The target is ribonuclease H from Caenorhabditis brenneri: MSRRRRPSYIKTLRIYTDGCALRNGQPGAKGGWAIVFEDNNEFENDSDWCTTCPQTNNCFELMAVIEALRNALRRGGVYHVIIVTDSKYVISALTEWIHKWKSNNWLNCKGKPVMNRELIETIDSMTQNMIRRGGSVKYEHVNGHSGNRWNDMADAMAKEAAAQNPIYDDSDDEY

The starting design is a 66-residue minibinder: RRRRRRRRRALLHAGLLLLRLARQGRSTSPPFAGFTPDELLPAFIDFLINFEPDDDVYRALVAAVQ

A model of the two together, with the target as the first chain:
Amino acid sequence: MSRRRRPSYIKTLRIYTDGCALRNGQPGAKGGWAIVFEDNNEFENDSDWCTTCPQTNNCFELMAVIEALRNALRRGGVYHVIIVTDSKYVISALTEWIHKWKSNNWLNCKGKPVMNRELIETIDSMTQNMIRRGGSVKYEHVNGHSGNRWNDMADAMAKEAAAQNPIYDDSDDEY
Amino acid sequence: RRRRRRRRRALLHAGLLLLRLARQGRSTSPPFAGFTPDELLPAFIDFLINFEPDDDVYRALVAAVQ
Repeated sequence: MSRRRRPSYIKTLRIYTDGCALRNGQPGAKGGWAIVFEDNNEFENDSDWCTTCPQTNNCFELMAVIEALRNALRRGGVYHVIIVTDSKYVISALTEWIHKWKSNNWLNCKGKPVMNRELIETIDSMTQNMIRRGGSVKYEHVNGHSGNRWNDMADAMAKEAAAQNPIYDDSDDEY
Repeated sequence: RRRRRRRRRALLHAGLLLLRLARQGRSTSPPFAGFTPDELLPAFIDFLINFEPDDDVYRALVAAVQ
């Protein structure tokens, strides 16, 4: 068992996450995610696309949270993590709706399977891992496009990553 | 760096797909044959957190979902 339940020097780690899909909800949508660490010299900001998940805003918002938590958990990290996001979906899903879903076999109000279940389960498991180490994971809302420099940076990085997404490129052609 | 991102994307895809297949009651391929969803999720998280997998682990995960 841990010899210290909550060291007085557990650092707070604020991570701005953003995910987007260009042309969201339309044919040709393609997404990207980004994470930006506030006032940090130990972590690198990051962004990427993905072709194997639904190309939706909400999916990439969740993927950004996964990457933020992965960075915090590596090398035995213990932090009070604050995920800062403009996504009310992320906050509601991970702080409110998940409790009902765990009790009702992951069905939404229409009796259909919850969208993004596996991503949400992954985030929850990473959160419990941090808690078992003595840290925490909390969510803070920031208004999108409100002039917050770290959120603006995450937004720009996610959009740039989405623009580079090769999901519709024909990689099998040789011409 | 580009190779690391490619493998990270593949690992995330493989793990999420394996979890979905296990919840559908499908048998998974080795090395995860017989794992329940409750066993797969912690194992996947361990790989995701500690990811600098050698080529064998990477290839096994990709093969398990294809």

The site includes an acidic patch (target Asp46, Asp48 and Glu67, beside Trp33), the acidic pair Glu118 and Glu121, and nonpolar surfaces at Met63, Leu73, Leu119 and Met126. Target Arg70, Arg74 and Arg117 add positive charge. The binder meets this site mainly with its first two helices.

All structures and binding effects described here are computed predictions, not measurements. Each round applies swaps to the baseline, the best design so far.

What does I45V + R59S do in round 1? Binder Ile45, in helix 2, rests against target Thr122, Ser125 and Met126, while Arg59, in helix 3, has no lasting contact.

Result: The modelled interface improves, and both swaps enter the baseline. Val45 touches only Met126, and binder Leu48 leaves target Arg70. These losses do not explain the gain, and neither swap can be credited alone.

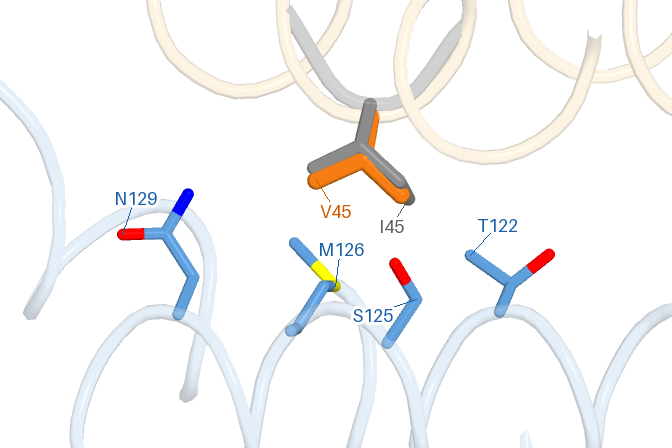
I45V, with the old side chain gray, the new one orange, and target Thr122, Ser125, Met126 and Asn129 blue. Dashes in these pictures mark polar contacts in a single prediction; the text counts only contacts that most of the models share.

How does R8K + I49K fare in round 2? Binder Arg8, in helix 1, lies against target Trp33 and forms salt bridges with Asp46, Asp48 and Glu67. Ile49, in helix 2, touches target Leu73.

Result: The modelled interface deteriorates sharply, and the baseline stands. The binder cannot be placed reliably, so its contacts are unknown. Lysine may fit the acidic patch less well, or be unwelcome beside nonpolar Leu73.

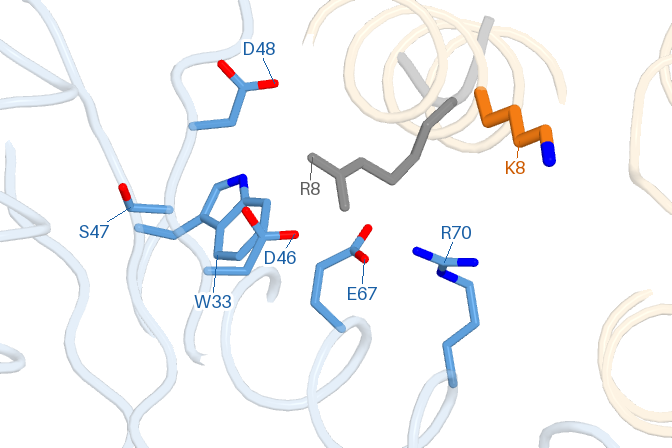
R8K with target Trp33, Asp46, Asp48 and Glu67.

What follows from L41Y + F44Y in round 3? In binder helix 2, Leu41 meets target Glu121 and Ser125, and Phe44 meets Thr122.

Result: The modelled interface deteriorates, so neither swap is kept. Tyr41 touches Glu121 and Thr122, hydrogen-bonds to Glu121 and makes a backbone hydrogen bond with Ser125, while Tyr44 stays on Thr122. The new bonds may not repay the cost of taking hydroxyl groups out of water.

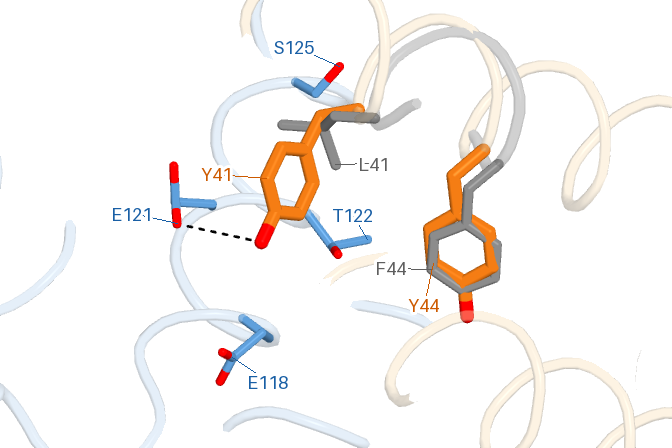
L41Y + F44Y with target Glu118, Glu121, Thr122 and Ser125.

What happens with R8K + R20E in round 4? Binder Arg8 spans the acidic patch, and Arg20, further along helix 1, forms a salt bridge with target Glu118.

Result: The pair is dropped because the modelled interface deteriorates. Lys8 holds target Asp46 and Glu67 but loses Trp33 and Asp48, the latter now pairing with binder Arg5. Glu20 only grazes Glu118. Repulsion between these glutamates and the loss of Arg8's broad guanidinium group could both contribute.

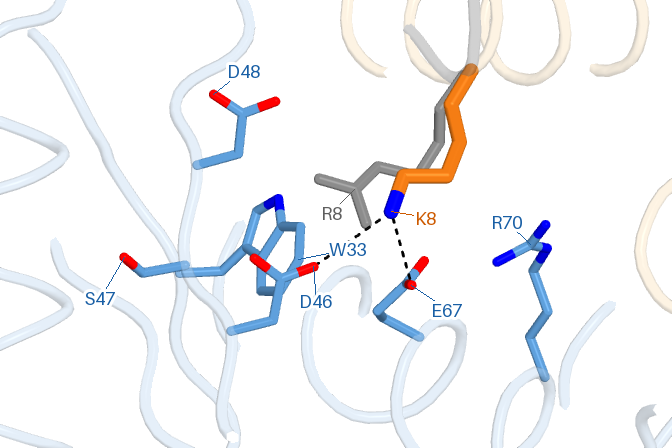
R8K among target Trp33, Asp46, Asp48, Glu67 and Arg70.

Where does L40F + D55S lead in round 5? Neither binder Leu40, in helix 2, nor Asp55, in a loop, consistently touches the target.

Result: The modelled interface is essentially unchanged, and the baseline stays. Both new residues remain off the target, which probably explains the indifference, although binder Leu19 gains contact with target Glu118 and Glu121.

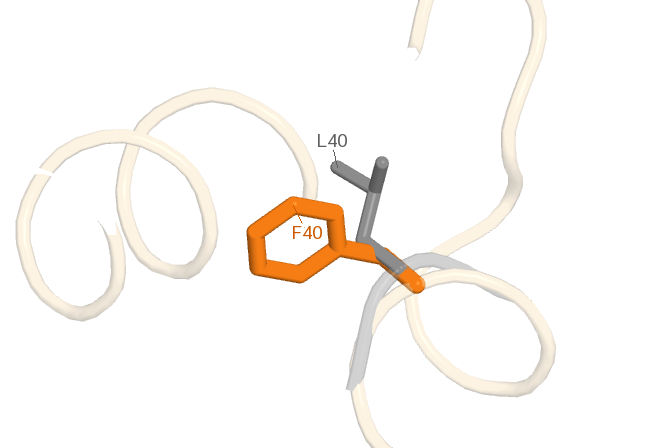
L40F, with no target residue near enough to draw.

What comes of L21R + F35W in round 6? Binder Leu21, in helix 1, and Phe35, in a loop, both lack a regular partner on the target.

Result: The modelled interface improves, and the pair is carried forward. Neither new residue engages the target, and binder Arg5 loses a hydrogen bond to the backbone of target Ser47. The contacts offer no explanation, though an effect on the binder's own fold is possible.

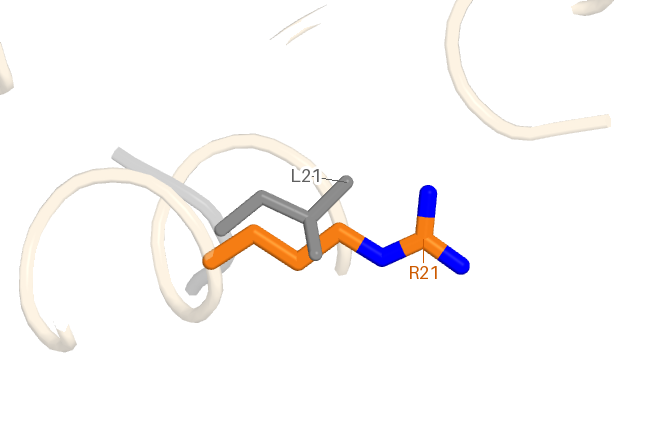
L21R, with no target residue in drawing range.

How about A10R + A60S in round 7? Binder Ala10 and Ala60, in helices 1 and 3, make no sustained contact with the target.

Result: The modelled interface holds level, and the swaps are not adopted. Arg10 and Ser60 find no partners either, suggesting that extra positive charge does little where it meets no acidic residue.

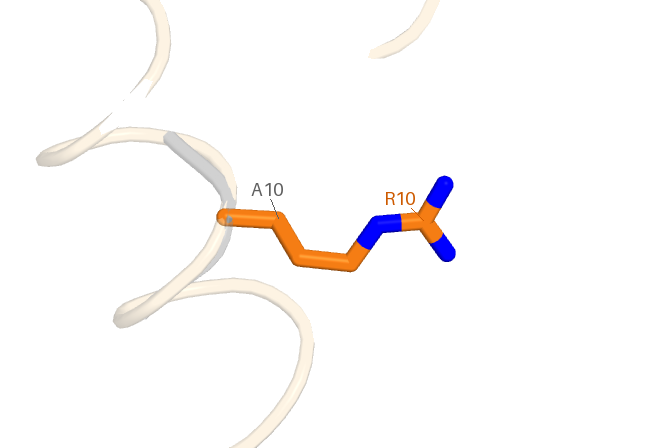
A10R, with no target residue close enough to show.

What does L12F + D55S bring in round 8? Binder Leu12, in helix 1, sits against target Met63, while the loop residue Asp55 is off the interface.

Result: The baseline is retained, as the modelled interface deteriorates. Phe12 reaches target Cys53, Met63, Ile66 and Leu119. Binder Arg8, however, loses its packing against Trp33 and Glu67, and its Asp48 bridge passes to binder Arg5. Ser55 touches nothing and was part of a neutral pair in round 5, so the likelier cause is the bulky ring unsettling Arg8.

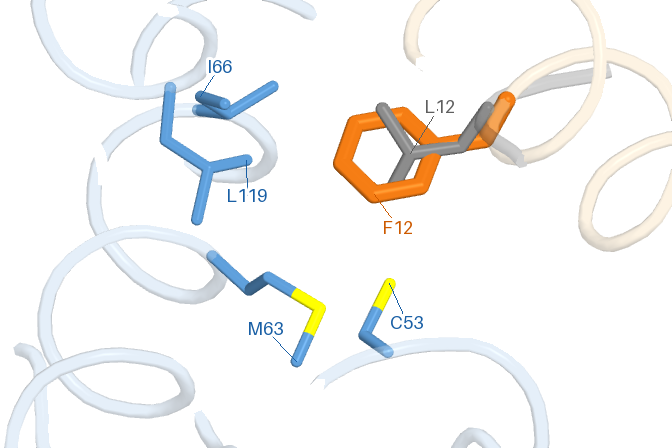
L12F with target Cys53, Met63, Ile66 and Leu119.

What is the effect of R9M + L16I in round 9? In binder helix 1, Arg9 bridges to target Asp48 and leans on Trp49, while Leu16 touches target Glu118 and Leu119.

Result: The modelled interface deteriorates, and both swaps are discarded. Met9 touches only target Cys50, whereas Ile16 keeps the same partners. Binder Arg8 loses Trp33 and its bridges to Asp46 and Asp48, although binder Arg5 picks up Asp48. Removing Arg9's charge plausibly disturbs the surrounding network.

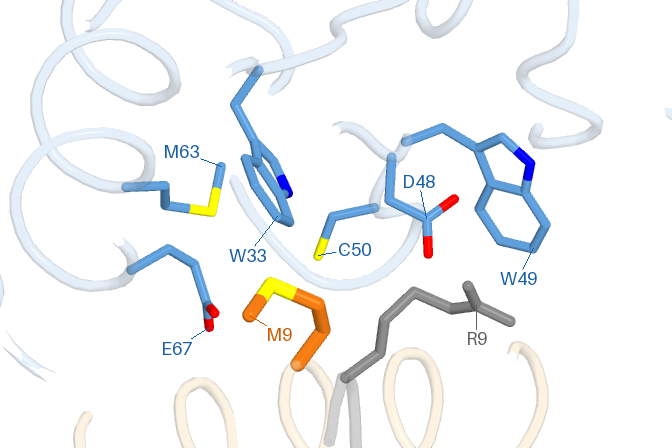
R9M with target Trp33, Asp48, Trp49 and Cys50.

How does R20L + L48V play out in round 10? In this baseline, binder Arg20 rests on target Glu118, and Leu48, in helix 2, on target Met126.

Result: A large deterioration of the modelled interface leaves the baseline in place. Leu20 still touches Glu118, but Val48 meets target Arg70 instead of Met126. Binder Arg8 loses its Asp48 bridge and its packing on Trp33 and Glu67. Such distant changes suggest that the binder shifts, though either swap could be responsible.

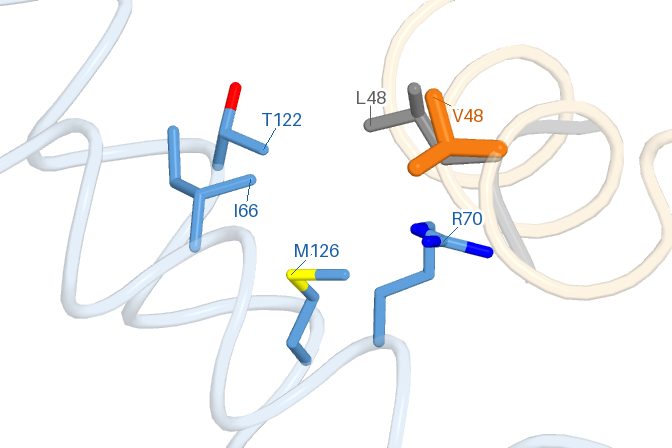
L48V with target Ile66, Arg70, Thr122 and Met126.

What about R23I + I49T in round 11? Binder Arg23, in helix 1, bridges to target Glu121 while lying against the like-charged Arg117. Binder Ile49 touches target Leu73.

Result: The modelled interface deteriorates, and the pair is set aside. Ile23 touches target Arg117 and Glu118 but cannot bridge to Glu121. Thr49 keeps Leu73 and adds target Arg70, while binder Leu12 loses Met63. The missing salt bridge may outweigh any relief from repulsion.

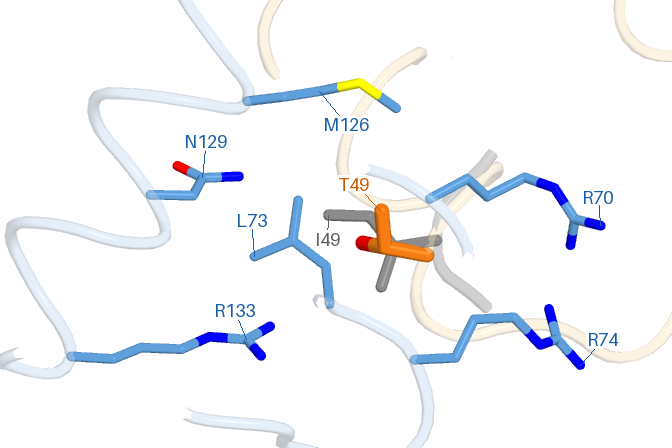
I49T with target Arg70, Leu73, Arg74 and Met126.

What does R8Q + R23K do in round 12? Binder Arg8 ties into the acidic patch and target Trp33, and binder Arg23 pairs with target Glu121.

Result: Neither swap is kept, since the modelled interface deteriorates. Gln8 merely brushes target Arg70, whereas Lys23 bridges to both Glu118 and Glu121. With charge preserved at position 23, the loss of Arg8's network is the likelier cause.

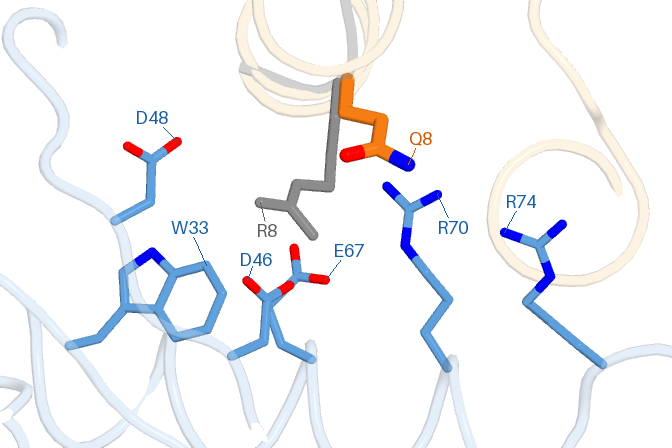
R8Q with target Trp33, Asp46, Asp48, Glu67 and Arg70.

How does I49T + E52Y fare in round 13? Binder Ile49 lies on target Leu73, and Glu52, in the following loop, forms a salt bridge with target Arg74.

Result: The modelled interface comes out about even, so the baseline remains. Thr49 keeps Leu73, while Tyr52 finds no stable partner. The Arg74 bridge appears dispensable and threonine tolerable, which points to R23I as the main cost in round 11.

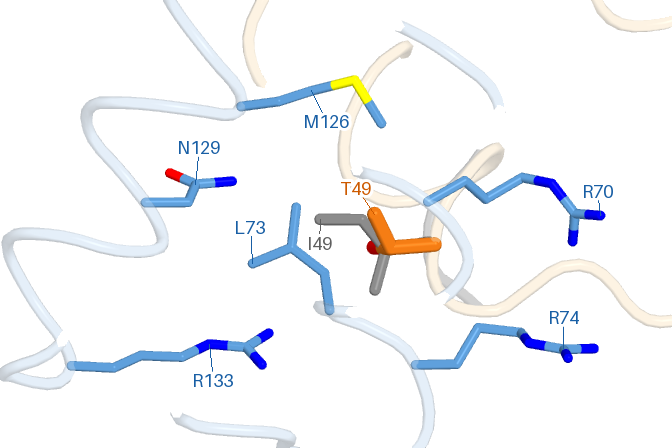
I49T beside target Arg70, Leu73, Arg74 and Asn129.

What happens with D46N + I49K in round 14? The binder's own Asp46, in helix 2, only skims target Asn129, and binder Ile49 contacts target Leu73.

Result: The modelled interface deteriorates severely, and the swaps are rejected. No dependable arrangement of the complex emerges, as in round 2, which shares I49K. Lysine is the main suspect, perhaps because it brings positive charge near target Arg70 and Arg74, but it has not been tested alone.

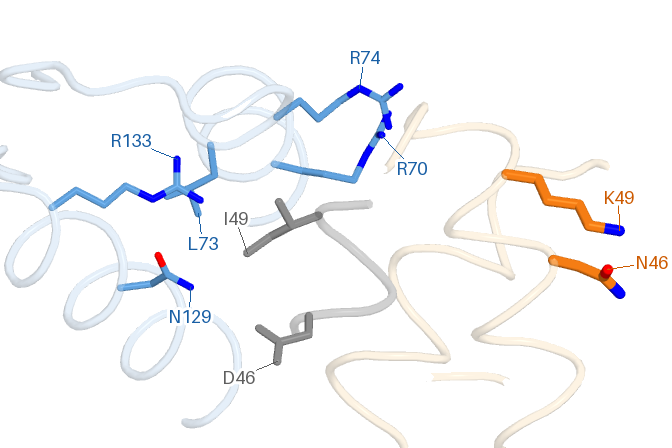
D46N + I49K laid onto the earlier design's pose, with target Arg70, Leu73, Arg74, Asn129 and Arg133.

What follows from D54N + V65A in round 15? Binder Asp54, in a loop, and Val65, in helix 3, have no persistent target contacts.

Result: There is no appreciable change in the modelled interface, and the baseline stands. Both new residues stay clear of the target. Binder Glu52 loses its bridge to target Arg74, again suggesting that this pairing matters little.

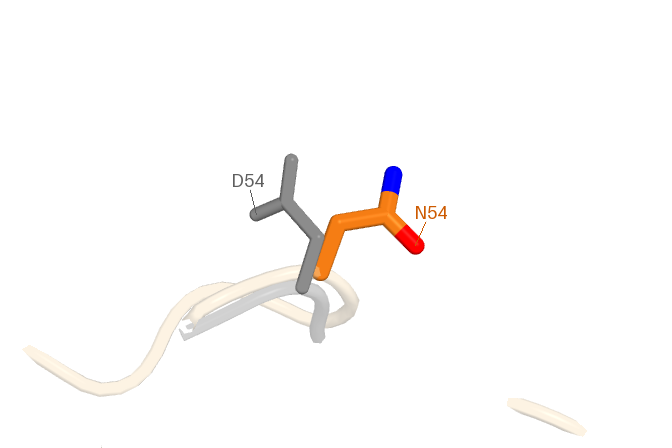
D54N, with no target residue near enough to appear.

Where does L12F + R23T lead in round 16? Binder Leu12 touches target Met63, and binder Arg23 meets target Arg117 and Glu121.

Result: The modelled interface deteriorates, and neither swap is adopted. Phe12 spreads over target Met63, Ile66 and Leu119, while Thr23 keeps Arg117 but loses the Glu121 bridge. Binder Arg8 gives up the same contacts as in round 8, supporting the idea that the ring displaces it. Both swaps may contribute.

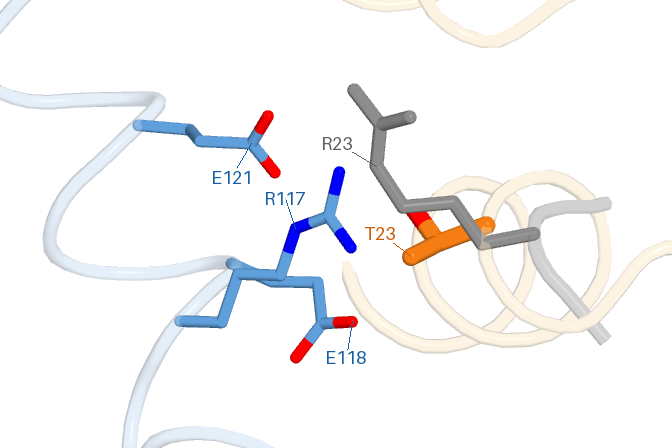
R23T with target Arg117, Glu118 and Glu121.

What comes of R5I + R8G in round 17? Binder Arg5 bridges to target Asp46, and Arg8, a helical turn away, engages target Trp33 and the whole acidic patch.

Result: The modelled interface deteriorates greatly, and the baseline is kept. Ile5 has no lasting contact, and Gly8 hardly reaches target Arg70. Binder Arg9 moves onto Trp33 and Asp46, while binder Leu12 and His13 lose target Met63 and Thr52, respectively. Arg9 apparently cannot replace both lost charges, and glycine may also loosen the helix.

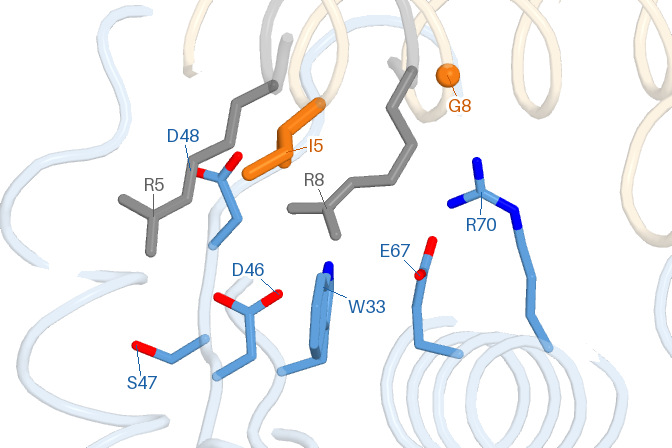
R5I + R8G with target Trp33, Asp46, Asp48 and Glu67.

The best design overall carries L21R + F35W + I45V + R59S and has a confidently predicted interface: RRRRRRRRRALLHAGLLLLRRARQGRSTSPPFAGWTPDELLPAFVDFLINFEPDDDVYSALVAAVQ

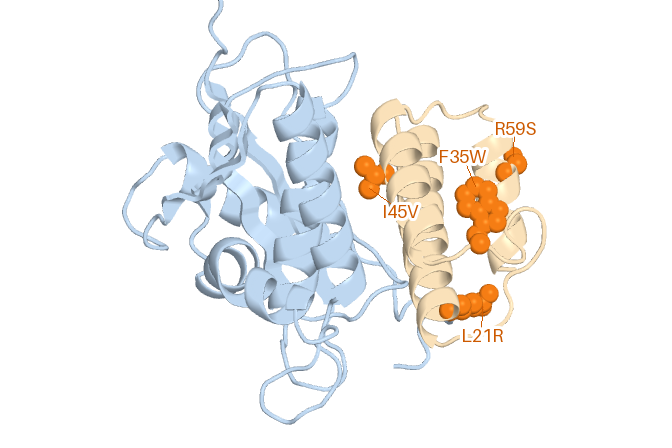
The whole final complex, with the target pale blue, the binder pale orange, and side chains that differ from the start as orange spheres.

What does this target want from a binder? The predictions favor a helix that presents positive charge to the target's acidic residues. Binder Arg8 appears central, reaching target Asp46, Asp48 and Glu67 while lying against Trp33, with binder Arg5 and Arg9 in support. Further along, they favor arginine at position 20 and a positive side chain at 23, facing target Glu118 and Glu121.

They also favor nonpolar side chains of the right size: binder Leu12 on target Met63, Leu16 on Leu119, Leu41 and Phe44 along Glu121, Thr122 and Ser125, Val45 and Leu48 on Met126, and isoleucine or threonine at 49 on Leu73. The bridge from binder Glu52 seems optional, and positions off the interface can matter, as L21R + F35W shows.

The predictions disfavor replacing binder Arg8, stripping positive charge from helix 1's contact face, phenylalanine at 12, tyrosines together at 41 and 44, the R20L + L48V pair, and lysine at 49. Because the swaps come in pairs, preferences at single positions remain inferences.